# Tuning a minibinder against a RelE/ParE family toxin

A phenylalanine on a strand of the target lay at the heart of this binding site, with helices beside it offering both hydrophobic and acidic side chains. The target was a type II toxin-antitoxin system toxin of the RelE/ParE family, from Chloroflexota, and the binder was a 66-residue miniprotein.

Target sequence: MKWNLPPSQQRIGANISMTSKFVFTTQFERGIKQLKKHYRNIASDIELALESLESNPELGAIIPDDYQVRKLRVASRDMKRGKSGGFRLLYKLEITNEDIVLIYLLFVYAKSDQEDISIHQLKDFIDDLESDSDEA

Starting binder: MKKERKKEEKIAKENKDKPLFYLFYKIRFKAEEKGEKVKVEFSGKAKKNFEKEKKKFKKKIKKKLK

Predicted starting complex, target first:
Amino acid sequence: MKWNLPPSQQRIGANISMTSKFVFTTQFERGIKQLKKHYRNIASDIELALESLESNPELGAIIPDDYQVRKLRVASRDMKRGKSGGFRLLYKLEITNEDIVLIYLLFVYAKSDQEDISIHQLKDFIDDLESDSDEA
Amino acid sequence: MKKERKKEEKIAKENKDKPLFYLFYKIRFKAEEKGEKVKVEFSGKAKKNFEKEKKKFKKKIKKKLK
Repeated sequence: MKWNLPPSQQRIGANISMTSKFVFTTQFERGIKQLKKHYRNIASDIELALESLESNPELGAIIPDDYQVRKLRVASRDMKRGKSGGFRLLYKLEITNEDIVLIYLLFVYAKSDQEDISIHQLKDFIDDLESDSDEA
Repeated sequence: MKKERKKEEKIAKENKDKPLFYLFYKIRFKAEEKGEKVKVEFSGKAKKNFEKEKKKFKKKIKKKLK
């Protein structure tokens, strides 16, 4: 027995606009300010990456740890040949009350400066995010 | 009203040495072109730093309006 599948699919897929909000965190500010010292176009490079995340928040690969942090490769306009890898943008998704996606920008770094993020660093980013709201 | 916003956007673009400020205004400008609300928040110390820069920016605009 088959029937047309659910009425909710008829209009919602066409008319639903997920609202994405970016949250600029303390560690993201620190990372981008450090990169600005060497990469004058870092802000515009990040801007393009954020446009991609707005269209597809799940674009970055999940780091295989319990923190649900994602890593997105960001192309660098300023990196010369012989420097490679661009930047890495770390972020975390939180879906709040229906139709809102919070994109927490946790950190950004140059691949040439750092191979991978350790589990300790991930925990620190998450802890800093939580303590920023609770700090007295 | 729109003249004031265009001035703010020009000044923000000229301050590329402040990357979070630049990103905030670029996202705000694009959202307003589409008739959408601004979609950027700040947390922790980043929020405090942004508010300080916003105050400096507003003073700069007031001087230029004279």

All structures and binding outcomes described here came from computation, and none was measured.

That phenylalanine, the target's F24, touched binder residues L20, L23, V40 and F42. The binder's strand paired with the target's through backbone hydrogen bonds, its second helix lay against target residues including I32, A43, I46 and E47, and its third helix reached T26 and E29. Each mutant was built on, and compared with, the best design so far, called the baseline. All mutations were in the binder.

## 1. P19V, Y22M and K30Y

This mutant was a far poorer predicted binder than the starting design. In the binder's second helix, P19 had rested on the target's I32, Y22 had touched A43 and hydrogen-bonded to E47, and K30 had formed a salt bridge with E51. Methionine cannot replace that hydroxyl, and tyrosine lacks lysine's charge. The mutant could not be placed reliably on the target, and no single mutation could be blamed.

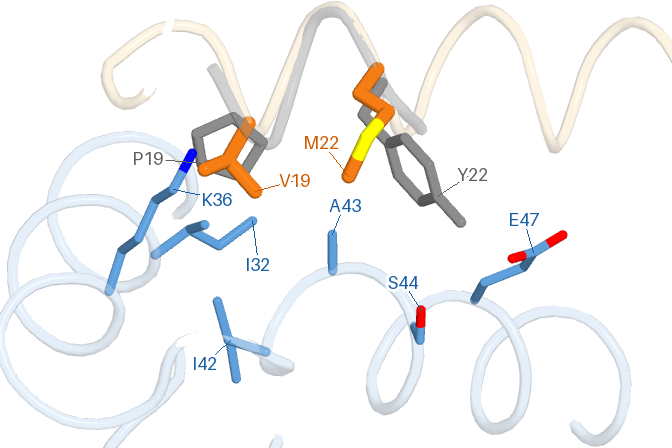
P19V and Y22M near the target's I32, A43 and E47, with old side chains gray, new ones orange and target residues blue. Each close-up shows one of several predicted models, with close polar atoms joined by dashes; some don't hold up in repeat predictions, and the text doesn't count them.

## 2. L20K, L23N and K39Y

Together, these mutations were predicted to weaken binding greatly. Both leucines had touched the target's F24, with L20 also reaching F28, E29 and I32, and L23 reaching I46 and E47. K39, on the binder's strand, had paired with the target's E54. No dependable complex emerged. Putting charged and polar groups against a largely hydrophobic patch was a plausible cause, though K39Y may have contributed.

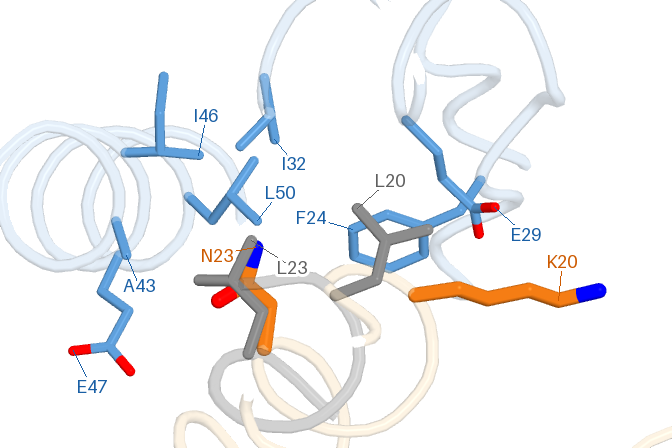
L23N and L20K beside the target's F24, I32, I46 and E47.

## 3. L23S and F42S

The double serine mutant was predicted to be strongly deleterious. Binder residues L23 and F42 had both met the target's F24, one from the helix and the other from the strand. Small, polar serines would leave that ring poorly covered, which may explain why the binding mode became uncertain.

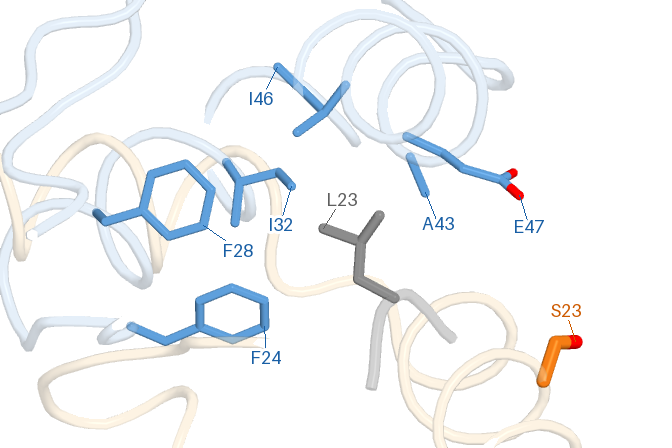
L23S laid onto the earlier design's pose, near the target's F24, I46 and E47.

## 4. K16P

K16P was predicted to be neutral, so the baseline stayed. This binder loop residue had made a backbone hydrogen bond to the target's K36, whereas the proline only grazed it. Neither that bond nor the lysine side chain appeared essential.

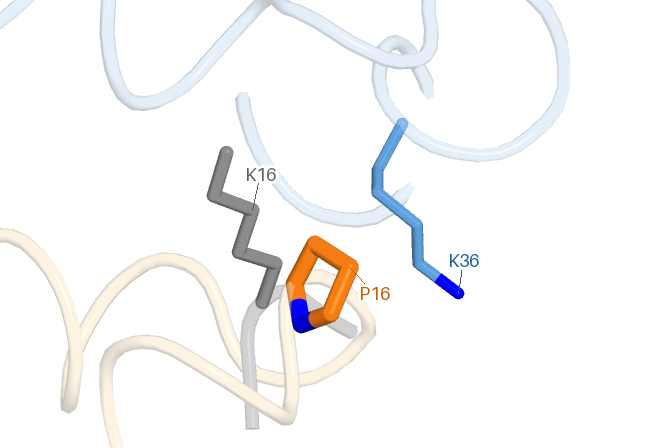
K16P next to the target's K36.

## 5. L23R

L23R alone produced a much poorer predicted binder. The leucine had fitted against the target's F24, I46 and E47, and with arginine the model found no convincing arrangement. A positive charge might seem attractive near E47, but a long, charged side chain probably could not replace leucine's compact hydrophobic fit. This mutant isolated binder position 23 as sensitive.

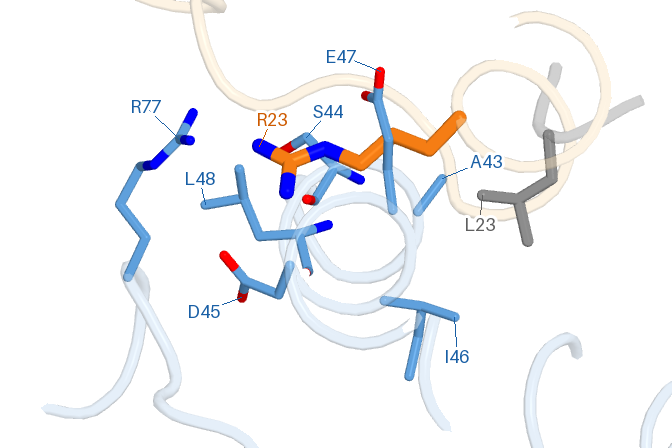
L23R laid onto the earlier design's pose, near the target's A43, I46 and E47.

## 6. Y22R, K26Q and A46S

This combination was predicted to weaken binding. The binder's Y22 and K26 had engaged the target's E47 through a hydrogen bond and a salt bridge respectively, while A46, in the third helix, had touched the target's E29. Losing the aromatic ring, moving the charge or adding a hydroxyl could each have mattered, but the modelled complex was too uncertain to tell.

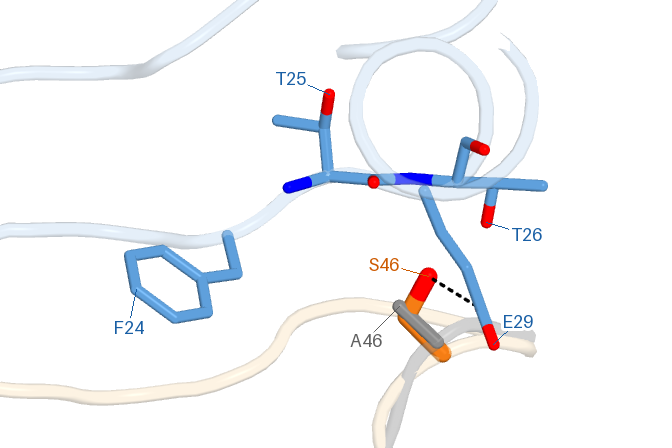
A46S near the target's F24, T25, T26 and E29.

## 7. K39E

K39E was predicted to be beneficial and became the new baseline. The lysine had formed a salt bridge with the target's E54 and a backbone hydrogen bond with F22. Glutamate gave up the bridge but kept the backbone bond, added another to S20, and lay against T19 and K21. Elsewhere, the binder's K37, I27 and Y22 gained contact with the target's T19, L50 and E47 respectively.

An acidic side chain may have suited the neighborhood of the target's K21, although no salt bridge formed there. The more extensive strand pairing seemed to outweigh the lost ion pair.

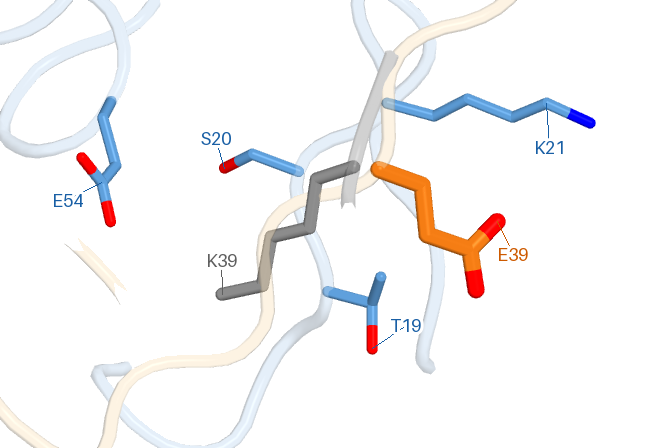
K39E with the target's T19, S20, K21 and E54.

## 8. R28L, E36K and K37N

These mutations were predicted to be neutral overall and were not kept. E36K, in a binder loop, turned a like-charge encounter with the target's E54 into a salt bridge. N37 retained the lysine's contacts with the target's T19 and S20 and added a hydrogen bond to S17, while position 28 stayed off the interface. The binder's K34 gained a bridge to E51, but Y22 lost its hold on E47. Gains and losses may have cancelled.

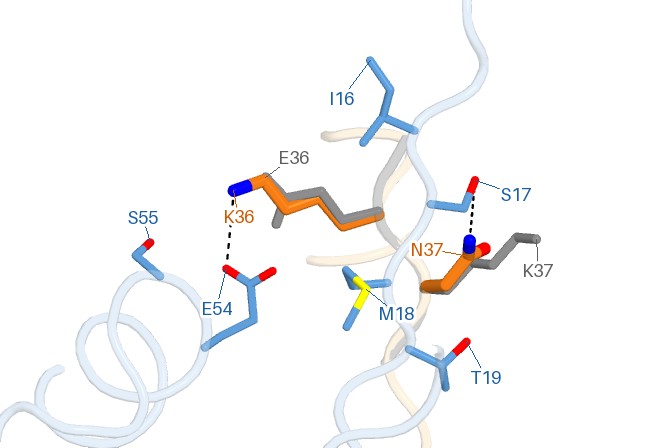
K37N and E36K near the target's S17, T19 and E54.

## 9. E8I

Predicted binding was essentially unchanged by E8I, and the baseline stood. Neither side chain at this position in the binder's first helix made lasting contact with the target. The binder's Y22 lost a contact with the target's S44, at no evident cost.

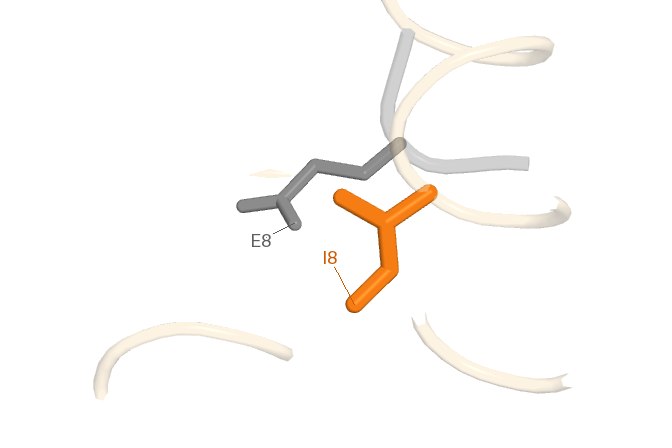
E8I, with no target residue close enough to be drawn.

## 10. L23F and R28L

This pair was predicted to be severely deleterious. The binder's R28 had no stable target contact, and R28L had already appeared in a neutral mutant, so suspicion fell on L23F. Phenylalanine is hydrophobic but bulkier and more rigid than leucine, and may have fitted badly among the target's F24, I46 and E47. No trustworthy complex was available to confirm this.

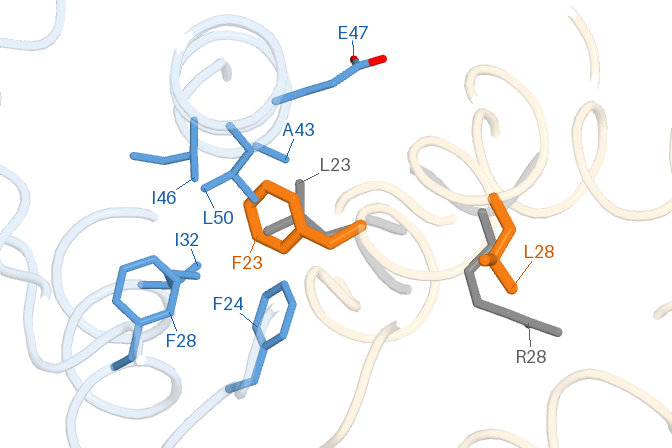
L23F and R28L, with target residues including F24, I46 and E47.

## 11. K37M and K45L

Replacing these lysines gave a poorer predicted binder. L45, in the binder's third helix, preserved the backbone hydrogen bond and contact with the target's T26. On the strand, M37 kept its backbone bond to the target's S20 but no longer touched T19, and the binder's E39 lost T19 too. Loosening at this end of the strand was a possible explanation, though the mutations were not separated.

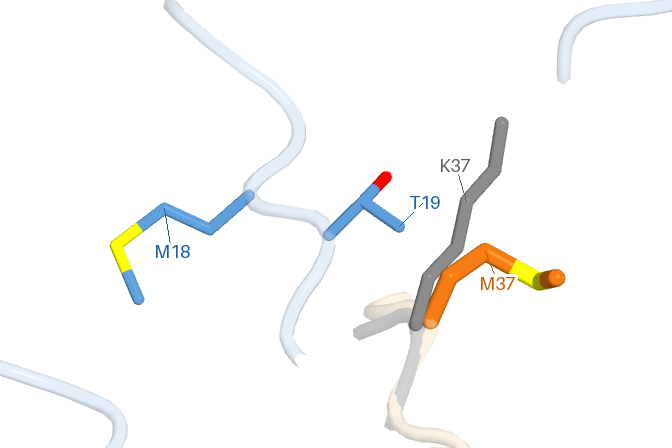
K37M beside the target's M18 and T19.

## 12. K37N, S43I and K54Y

This triple mutant was predicted to strengthen binding and took over as the baseline. The binder's S43 had offered only a backbone hydrogen bond to the target's F24. Isoleucine kept it and also nestled against V23, T25 and D132. N37 maintained the contacts with the target's T19 and S20, Y54 stayed clear of the target, and the binder's L20 lost contact with F28.

Branched isoleucine suits a strand and covers more surface than serine, making S43I the likeliest contributor, although it was not tested alone.

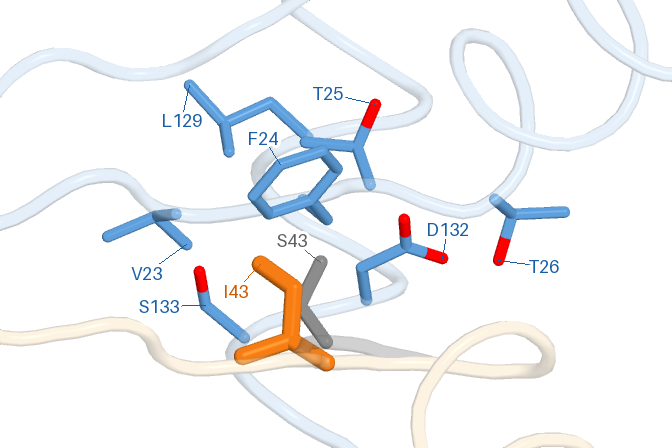
S43I among the target's V23, F24, T25 and D132.

## 13. K26Q, V40D and N49F

Predicted binding weakened sharply with these mutations, and the binder's placement became unreliable. Its K26 had lain against the target's E47, V40 against F24, and N49 had hydrogen-bonded to E29. Aspartate would put a charge beside the F24 ring and is poorly suited to strands, while phenylalanine could not make the bond to E29. Either change, or the charge lost at position 26, could have been costly.

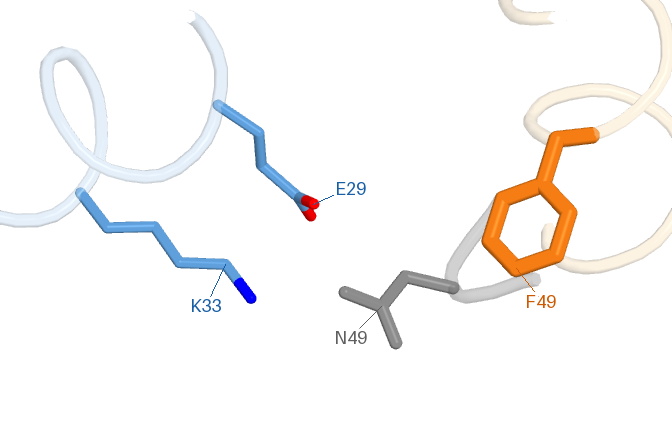
N49F laid onto the earlier design's pose, near the target's E29 and K33.

## 14. K18N, N37K and I43S

This mutant, which reversed two carried mutations, was a poorer predicted binder. S43 hydrogen-bonded to the target's D132 but gave up isoleucine's snug contacts with V23, T25 and D132. K37 lost the target's T19, and loop position 18 lost its faint touch on K36. New contacts from the binder's L20 and L23 to the target's F28 evidently did not compensate. The result supported the value of I43, again without isolating it.

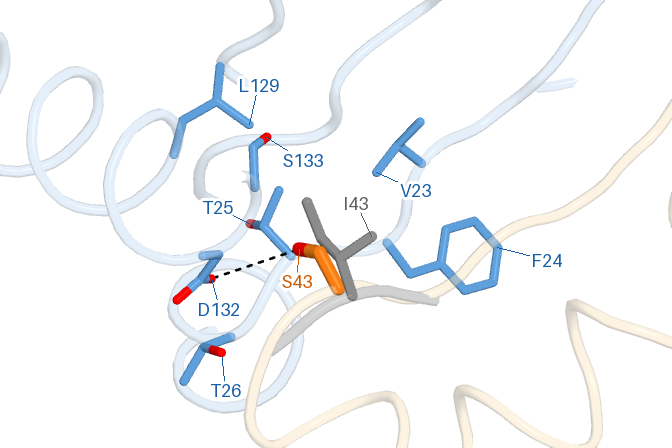
I43S near the target's V23, T25 and D132.

## 15. K26R and N49S

K26R with N49S was predicted to be beneficial, and both were carried forward. In the baseline, the binder's K26 touched the target's E47 but no longer formed a salt bridge. Arginine restored one, perhaps through the reach of its broad guanidinium group. S49 preserved the hydrogen bond and contact with the target's E29.

The binder's A46 also gained contact with the target's F24 and T25, while L20 lost E29. The smaller serine may have let the third helix settle closer, but the credit belonged to the pair.

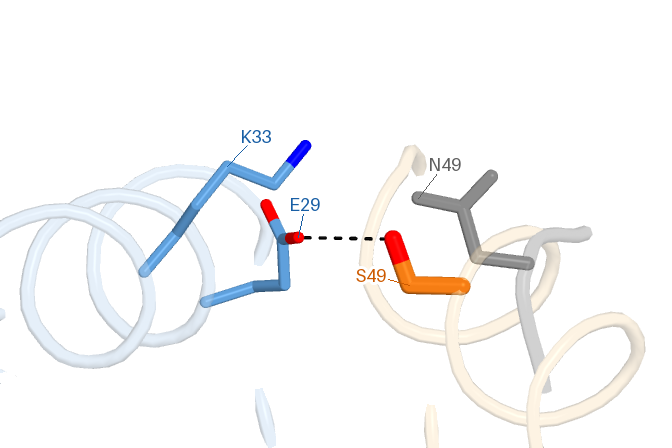
N49S beside the target's E29 and K33.

## 16. K30R and E41Y

These two mutations were predicted to weaken binding. R30 kept the lysine's salt bridges with the target's E47 and E51 and lay closer against both. On the binder's strand, Y41 retained the backbone bonds to the target's F22 and F24 and still touched K21, but lost glutamate's salt bridge with it. That loss was the more apparent liability, even though the binder's E39 picked up a bridge to K21.

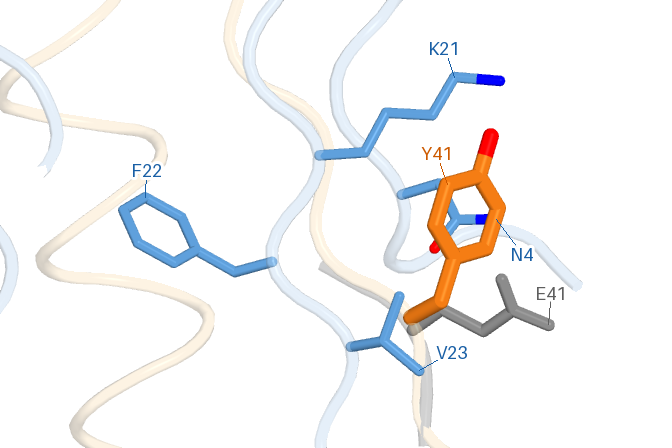
E41Y near the target's K21, F22 and V23.

## 17. L23F and I61L

The mutant carrying L23F and I61L was a poorer predicted binder. Position 61, in the binder's third helix, was off the interface throughout. F23 kept leucine's contacts with the target's F24, I46 and E47 and added I32 and A43. However, the binder's L20 lost F24 while regaining E29, and D17 and P19 lost the target's K36. The larger ring probably displaced its neighbors, consistent with the earlier L23F mutant.

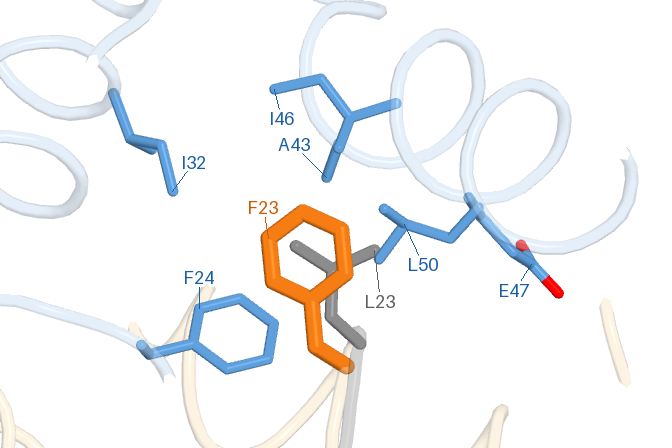
L23F among the target's F24, I32, A43, I46 and E47.

## What the predictions favor

The best design overall was mutant 15, carrying K26R, K37N, K39E, S43I, N49S and K54Y. It was a far better predicted binder than the start, with a confidently modelled interface.

Final binder: MKKERKKEEKIAKENKDKPLFYLFYRIRFKAEEKGENVEVEFIGKAKKSFEKEYKKFKKKIKKKLK

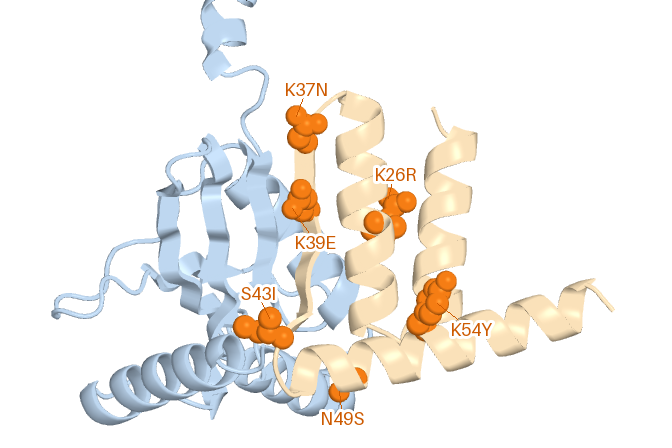
The whole final complex, with the target pale blue, the binder pale orange and side chains that differ from the start as orange spheres.

The predictions favored hydrophobic cover for the target's F24, supplied by binder residues L20, L23, V40, F42 and A46. Leucine was preferred at position 23, where every mutant with a polar, charged or aromatic replacement fared worse.

They also favored strand pairing along the target's S20, F22 and F24. Glutamates at binder positions 39 and 41 suited the target's K21, N37 stayed against T19, and a branched hydrophobic residue at position 43 covered V23 and T25. Of the retained mutations, only K39E was tested alone.

Against the target's acidic E47, E51 and E54, the best design placed basic residues at binder positions 26, 30 and 34, with Y22 hydrogen-bonding to E47. A small hydrogen-bonding side chain at position 49 suited the target's E29.

The predictions argued against charged or polar groups around the target's F24, extra bulk at binder position 23, and sacrificing close fit or strand contacts for an additional salt bridge or hydrogen bond.